Tuning a nanobody against a four-helix bundle

The target is a four-helix bundle protein from Bacteroidota, possibly one domain of a larger chain. The site spans helical surface, an adjoining loop and the C-terminal tail.

Target sequence: MENTGNRIVDISFEFALNVIKFTEMLEDQRIYRLADQLWRSGTSIGANIEEAQCAETRLDFIHKLKIAAKECEETSYWLKICRRHERYPFDESLWQQNEEIKRILSAIIGTSRRRLNNRNRKQ

Starting nanobody (VHH): AVQLQASGGGFVQPGGSLRLSCAASGFTVRVYDMGWFRQAPGKEREFVSAISSDSGSTYYADSVKGRFTISRDNSKNTVYLQMNSLRAEDTATYYCARENLLVDLPPSRPGLYDVWGQGTQVTVSS

This is the structural model for those sequences.
């Protein structure tokens, strides 16, 4: 996929592809229930970020990004299970990618809220 | 791909008018603060005007207040700069720009913006 020029869109799409690859490995090891949950939450992050690009207002944009952030927290939970379980593989790169996405979403949401709330800010 | 296309520049006599257009693709202009800057040869790029995403609040450099009007047509995904009562000092290349959501700076600062259009030349000469 070509670079869109929108960093959070690009990295969340790449993350979704990496989640799919990792969950296929989990399925090869018969870890089906975790793979299914991680697949859904991990790919939902980028899907919601894409939906946010079509937002009609800044408030709508913030709401859609908060949904993506929630999916990042759920994804963290499934990855923590992978880290702590004796027989499950763990992907440190996936963990770091999810953490990066969480930080970027938090920054965008925070900045967008401040600008929305500061309508009367002096120039 | 995220792009901005500025157009509408040209030659005009002092006191004349022009309307610049900034068409956006790959994103919705309504979500972002949008700005216009200009640069004359040998000078720094300077702030002209900005329009807020939240309320349509508008901002103007002192040198253009009362003469220029920024506006937005969300159905065309386009921002406009109506320039009236043009003067020789308005001669410059005009650039439109989109807000960087990761940065918290005033609309007059070029560092607020992360996507820049191609410039369109405005020349005011008798």

All structures here are predictions, and every binding outcome is calculated from them rather than measured. Numbering runs sequentially along each chain, not by an antibody scheme. Mutations fall in the binder's three recognition loops, CDR1 to CDR3. Each mutant is built on the running best and compared with it, and is carried forward only if it ranks higher.

1. What does Ser55→Arg do in CDR2? Computed binding goes up, and this becomes the running best. Serine only grazes target Arg119, whereas arginine rests against target Asn120, plausibly thanks to its longer reach. Nearby, binder Ser52, Ser53 and Asp54 gain contacts with target Arg119, Arg58 and Thr57, respectively.

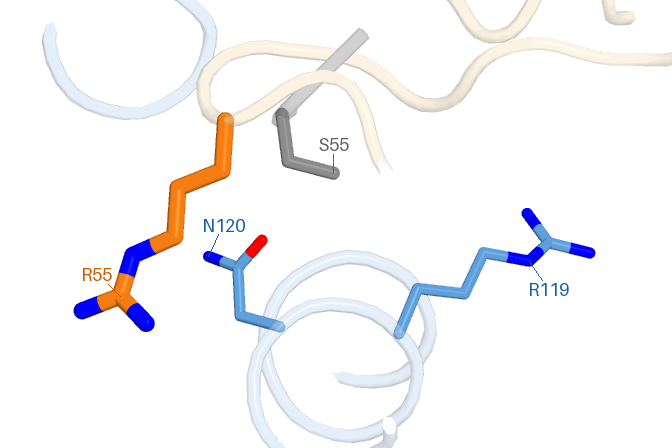
Ser55→Arg beside target Arg119 and Asn120, with the old side chain gray, the new one orange and target residues blue. Each close-up shows one of several predicted models, with close polar atoms joined by dashes; some don't hold up in repeat predictions, and the text doesn't count them.

2. How does Arg30→His + Val31→Trp fare in CDR1? It ranks far lower, with no reliable placement on the target. Both original residues touch target Thr57, and valine also meets target Phe61 while its backbone hydrogen-bonds to target Arg58. Tryptophan may be too bulky here, though histidine could share the blame.

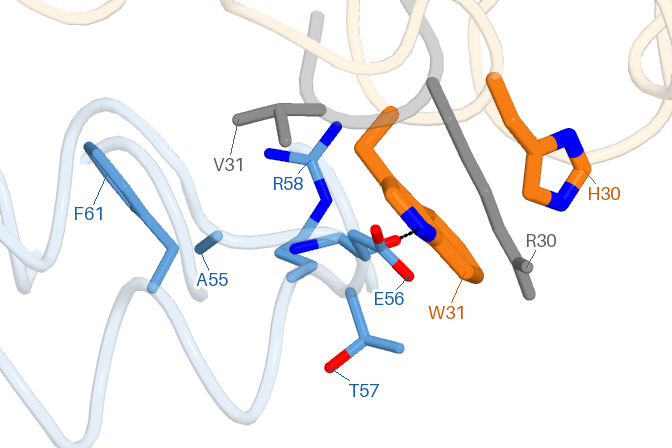
Arg30→His + Val31→Trp near target Thr57, Arg58 and Phe61.

3. What about Val31→Phe + Ser57→Gln + Leu101→Trp? Computed binding drops sharply, and the pose becomes uncertain. Binder Val31 and Leu101 normally share target Phe61, with the leucine also against target Ile108, while binder Ser57 bonds to the backbone of target Arg119. Large rings may overcrowd the hydrophobic patch.

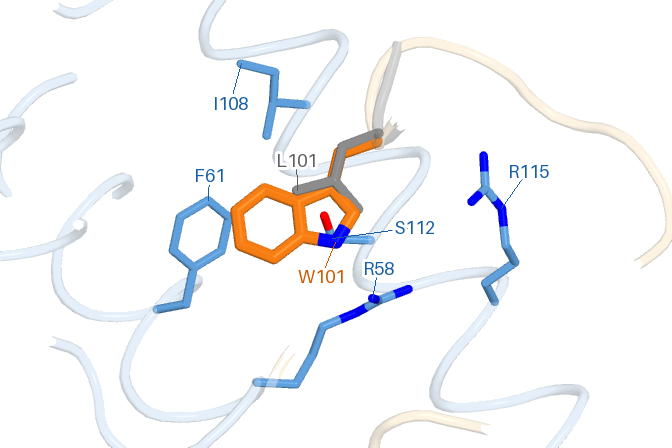
Leu101→Trp, laid onto the earlier pose, near target Phe61 and Ile108.

4. Does Thr28→Asn make a difference? The ranking holds about level, so threonine stays. Either side chain hydrogen-bonds to the backbone of target Ala55, suggesting that both small polar groups can do this CDR1 job. Elsewhere, binder Tyr59 loses contact with target Arg119.

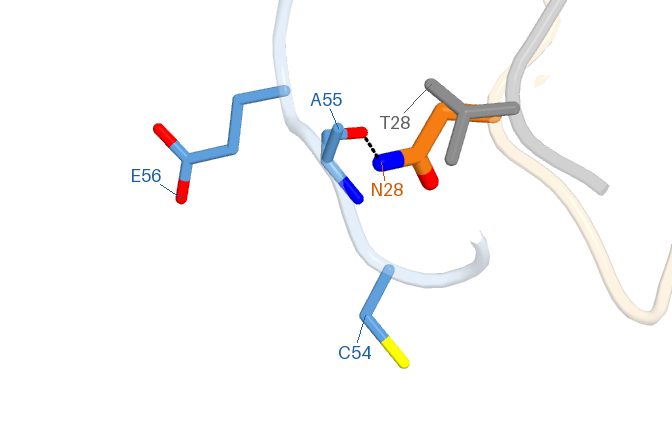
Thr28→Asn beside target Cys54, Ala55 and Glu56.

5. What follows from Ser53→Gly + Val103→Ser + Leu112→Ala? The mutant ranks much lower and cannot be placed with confidence. Beforehand, the serine lies against target Arg58, the valine's backbone bonds to target Arg115, and the leucine brushes target Arg115 and Arg119. Shrinking all three might loosen the loops, but the contacts single out no cause.

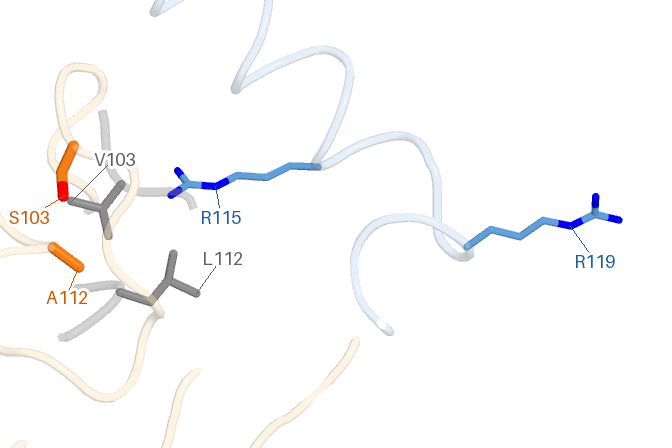
Val103→Ser + Leu112→Ala near target Arg115 and Arg119.

6. Where does Val31→Asn + Leu101→Ile land? Far lower, without a dependable pose. Both mutations alter binder residues that cover target Phe61. Asparagine brings a polar amide to that nonpolar contact, and isoleucine branches closer to the backbone than leucine, so either could spoil the fit.

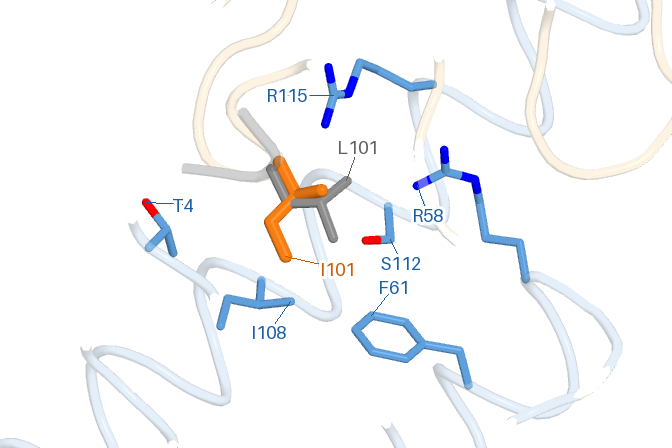
Leu101→Ile near target Arg58, Phe61 and Ile108.

7. How does the design respond to Ser57→Met + Tyr59→Arg + Glu99→Tyr? Computed binding falls steeply, leaving no trustworthy complex. In the running best, Ser57 and Tyr59 contact target Arg119, and the binder's Glu99 forms salt bridges with target Arg58 and Arg115. Removing an acid while adding a positive charge probably suits this arginine-rich surface poorly.

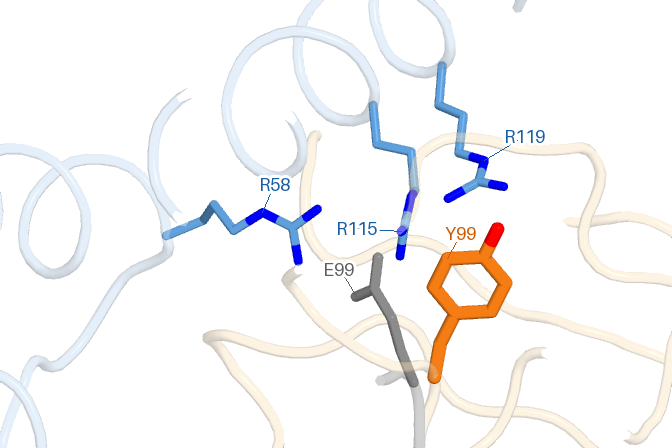
Glu99→Tyr, laid onto the earlier pose, among target Arg58, Arg115 and Arg119.

8. What happens with Tyr32→Asn + Ser57→Thr + Tyr59→Glu? It ranks lower. Binder position 32 remains marginal, while positions 57 and 59 lose their hydrogen bond and packing with target Arg119. The new glutamate finds no steady partner, which suggests that complementary charge also needs suitable placement.

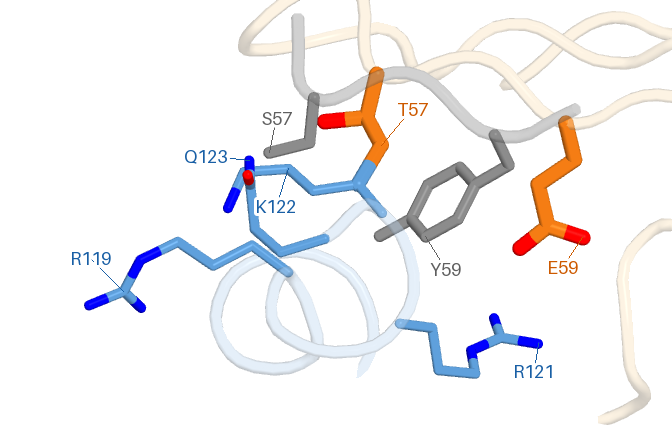
Ser57→Thr + Tyr59→Glu near target Arg119, Arg121, Lys122 and Gln123.

9. What is the effect of Val31→Ser + Asp104→Gln? Computed binding is about unchanged, and neither mutation is kept. Serine gives up target Phe61 but adds packing and hydrogen bonding at target Arg58. Glutamine trades a salt bridge with target Arg114 for contact with target Thr111. The pose differs, so these swaps may not be neutral in the earlier arrangement.

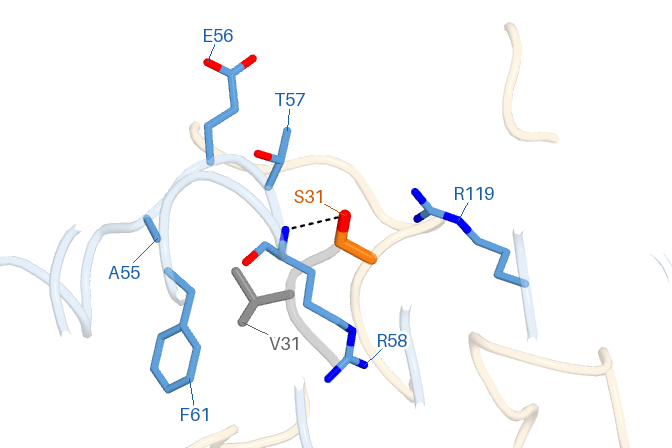
Val31→Ser near target Thr57, Arg58 and Phe61.

10. What does Leu101→Ile do alone? It ranks far lower, and no convincing pose emerges. The two side chains are equal in size and similarly hydrophobic, so the fit against target Phe61 and Ile108 apparently depends on leucine's shape. This CDR3 mutation could by itself account for mutant 6.

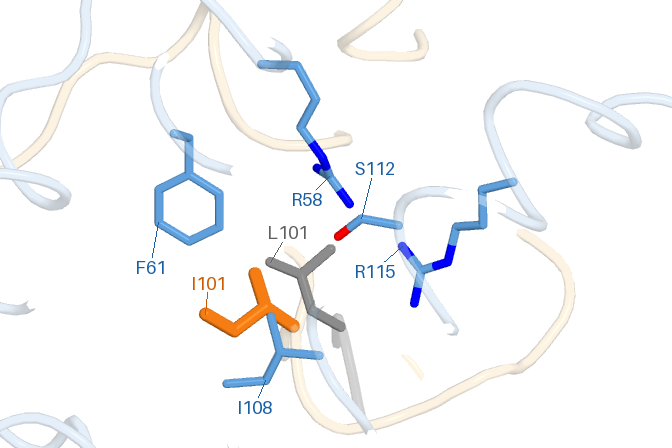
Leu101→Ile beside target Phe61, Ile108 and Ser112.

11. How does Arg30→Asn + Ser53→Gly compare? It ranks higher, and both mutations join the running best. Asparagine replaces arginine's contact with target Thr57 with a hydrogen bond to the backbone of target Glu56. Glycine only skims target Arg58, where serine sat closely. The pose shifts, and binder Asp33 exchanges its salt bridge with target Arg119 for bridges with target Arg115 and Arg121. Less positive charge and more room may both contribute.

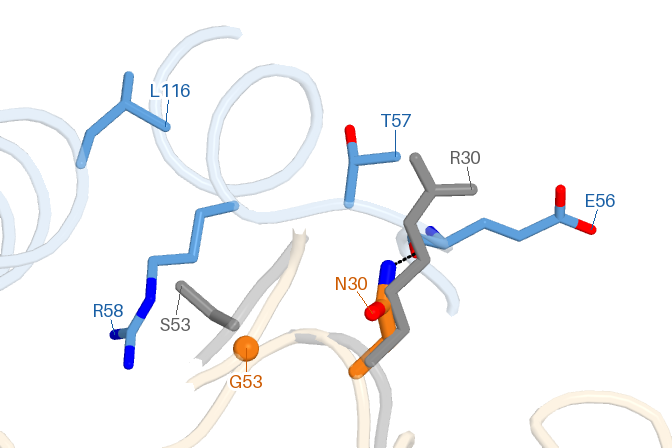
Arg30→Asn + Ser53→Gly near target Glu56, Thr57 and Arg58.

12. What comes of Asp33→Trp + Asp54→His + Ser108→His? Computed binding goes down sharply, with the pose unresolved. Both aspartates had paired with target Arg58, binder Asp33 also with target Arg115 and Arg121, and the serine had bonded to target Gln123. Lost charge pairing is a likely cause, though added bulk may matter too.

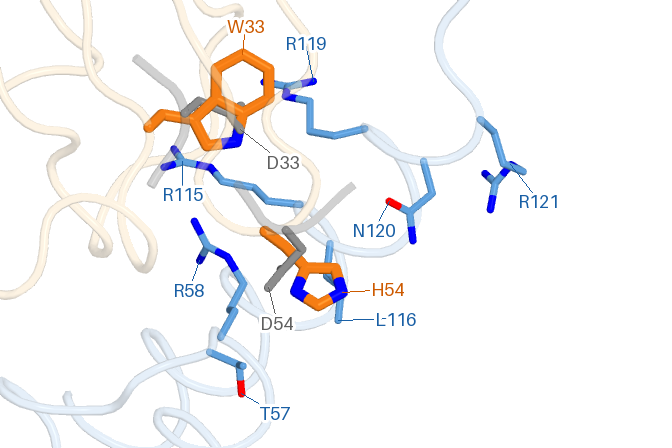
Asp33→Trp + Asp54→His among target Arg58, Arg115 and Arg121.

13. What about Pro106→Gly + Pro107→Tyr + Leu112→Ala in CDR3? Computed binding goes up, and all three are carried forward. Tyrosine keeps proline's contacts with target Arg121 and Gln123, adds target Lys122, and forms backbone-to-backbone hydrogen bonds with the last two. Binder positions 106 and 112 stay peripheral, while binder Tyr59 and Glu99 gain bonds to target Arg121. Replacing prolines frees backbone NH groups and may let the loop align with the tail, although binder Arg55 now sits near the like charge of target Arg119.

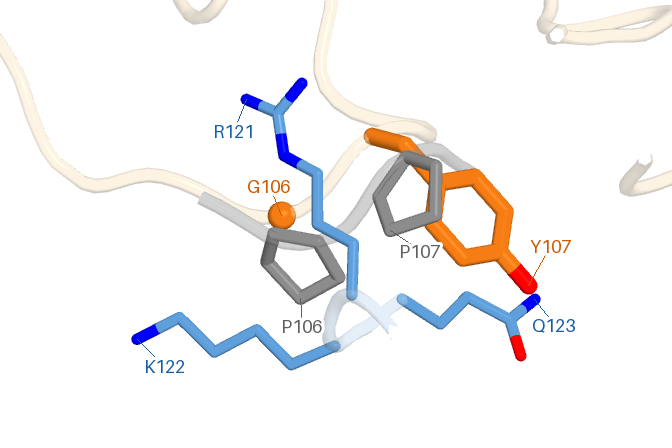
Pro106→Gly + Pro107→Tyr beside target Arg121, Lys122 and Gln123.

14. Where does Tyr32→Arg + Tyr59→Ile + Leu102→Met rank? Lower than the running best. Methionine extends leucine's contact with target Ile108 to target Ile104 and Ala107, and binder position 32 stays marginal. However, isoleucine loses tyrosine's hydrogen bond to the backbone of target Arg121, and binder Val31 and Asp33 lose target Phe61 and Arg115, respectively. These losses may outweigh the added packing.

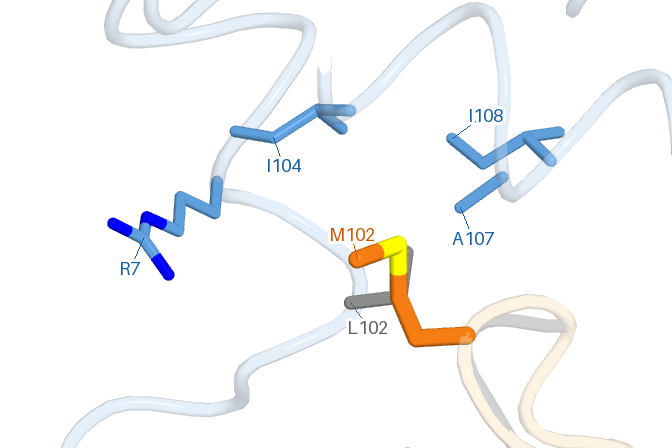
Leu102→Met near target Ile104, Ala107 and Ile108.

15. What does Tyr107→Ala change? Computed binding goes down. Alanine retains contact with target Arg121 and the backbone bond to target Lys122, but loses packing along target Lys122 and Gln123 and the backbone bond to the latter. The tyrosine side chain therefore seems to contribute, perhaps by holding the tail in place.

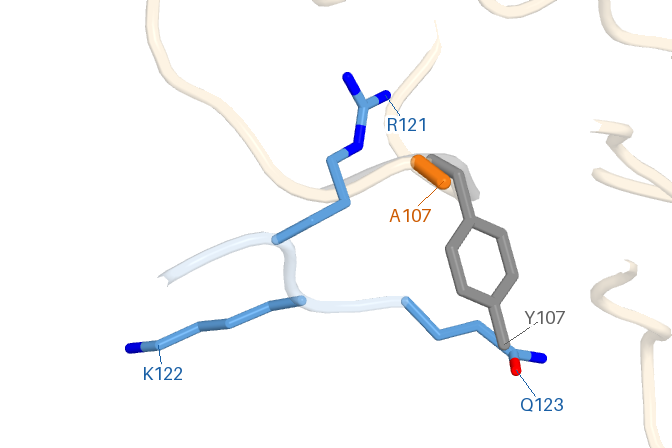
Tyr107→Ala beside target Arg121, Lys122 and Gln123.

16. How does Arg55→Ser + Gly106→Pro + Tyr107→Pro, which restores three starting residues, fare? It ranks far lower. Serine removes the like-charge pairing with target Arg119 but makes no lasting contact. The prolines lie against the target's tail, yet binder position 107 loses its backbone hydrogen bonds. Packing alone appears a poor substitute, though the serine's share is unknown.

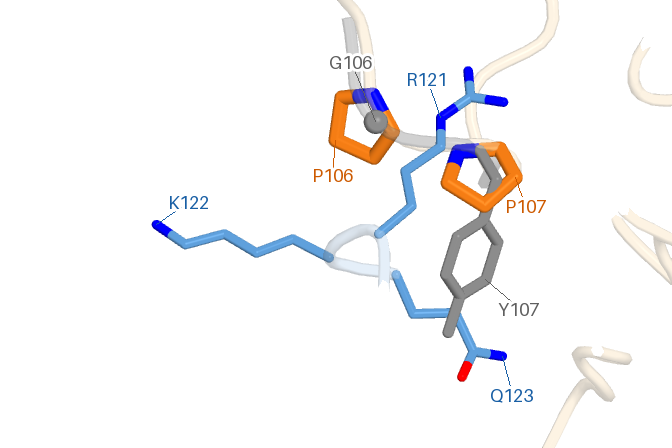
Gly106→Pro + Tyr107→Pro beside target Arg121, Lys122 and Gln123.

17. What happens with Ser108→Gln + Ala112→Gly? Computed binding declines. Glutamine loses serine's hydrogen bonds to the backbone of target Gln123, and glycine loses alanine's faint contact with target Arg121. Binder Tyr59 and Glu99 also lose their bonds to that arginine, and binder Tyr107 its bond to target Lys122, suggesting a looser hold on the whole tail.

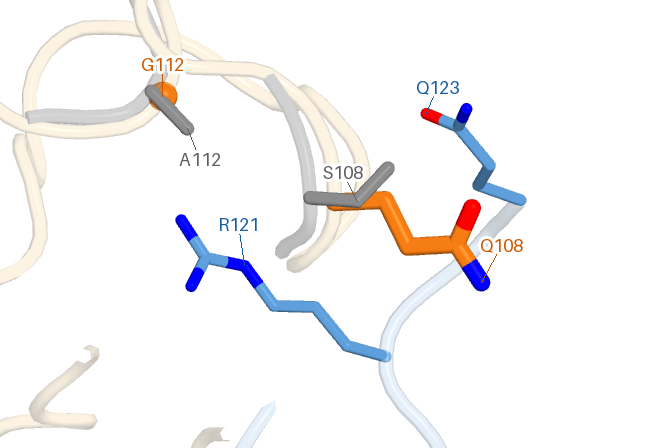
Ser108→Gln + Ala112→Gly near target Arg121 and Gln123.

18. What does Asn30→Arg + Ser108→Asn do? This mutant ranks much lower. Arginine drops the hydrogen bond to the backbone of target Glu56, and the new asparagine touches target Gln123 without serine's bonds. Bonds to target Arg121 and Lys122 also disappear. Both ends of the interface seem disturbed, so neither mutation can take sole blame.

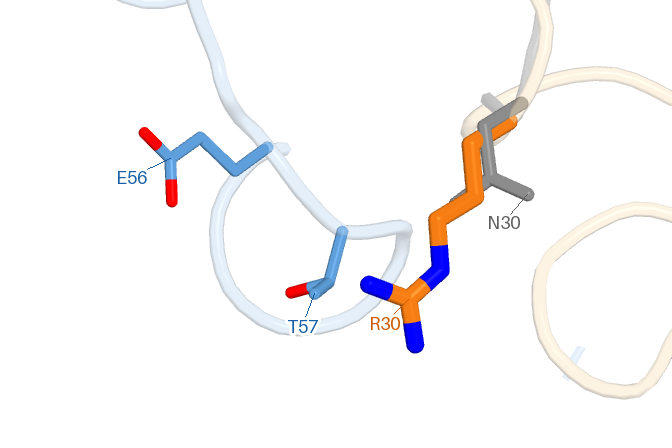
Asn30→Arg beside target Glu56 and Thr57.

The overall best is mutant 13, which ranks far higher than the start and has a confidently predicted interface. It carries Arg30→Asn + Ser53→Gly + Ser55→Arg + Pro106→Gly + Pro107→Tyr + Leu112→Ala.

Final sequence: AVQLQASGGGFVQPGGSLRLSCAASGFTVNVYDMGWFRQAPGKEREFVSAISGDRGSTYYADSVKGRFTISRDNSKNTVYLQMNSLRAEDTATYYCARENLLVDLGYSRPGAYDVWGQGTQVTVSS

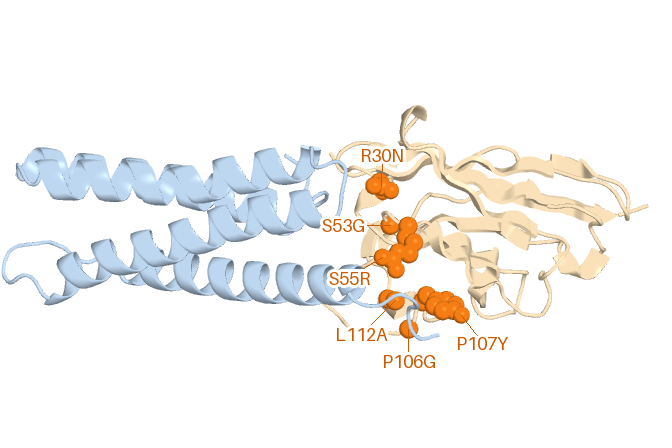
The final complex, with the target pale blue, the binder pale orange and side chains that differ from the start as orange spheres.

What does this target want from a binder? The predictions favor well-placed acids facing its arginines: binder Asp33 and Glu99 toward target Arg58, Arg115 and Arg121. Binder Asp104 pairs with target Arg114 and Arg115, though it may be more replaceable. The hydrophobic patch at target Phe61 and Ile108 favors leucine at binder position 101, flanked by the binder's Val31 and Leu102.

At the edges, the predictions favor hydrogen bonds to the target's backbone. Small polar residues at binder positions 28 and 30 engage the target's loop, while the binder's aromatic Tyr59 and Tyr107 and small Ser108 hold the tail. In the binder, the clearest things to avoid are isoleucine at 101 and alanine at 107. Combined mutants also argue, less directly, against large rings at 31 or 101, losing the acids at 33 or 99, prolines at 106 and 107, and larger side chains at 108.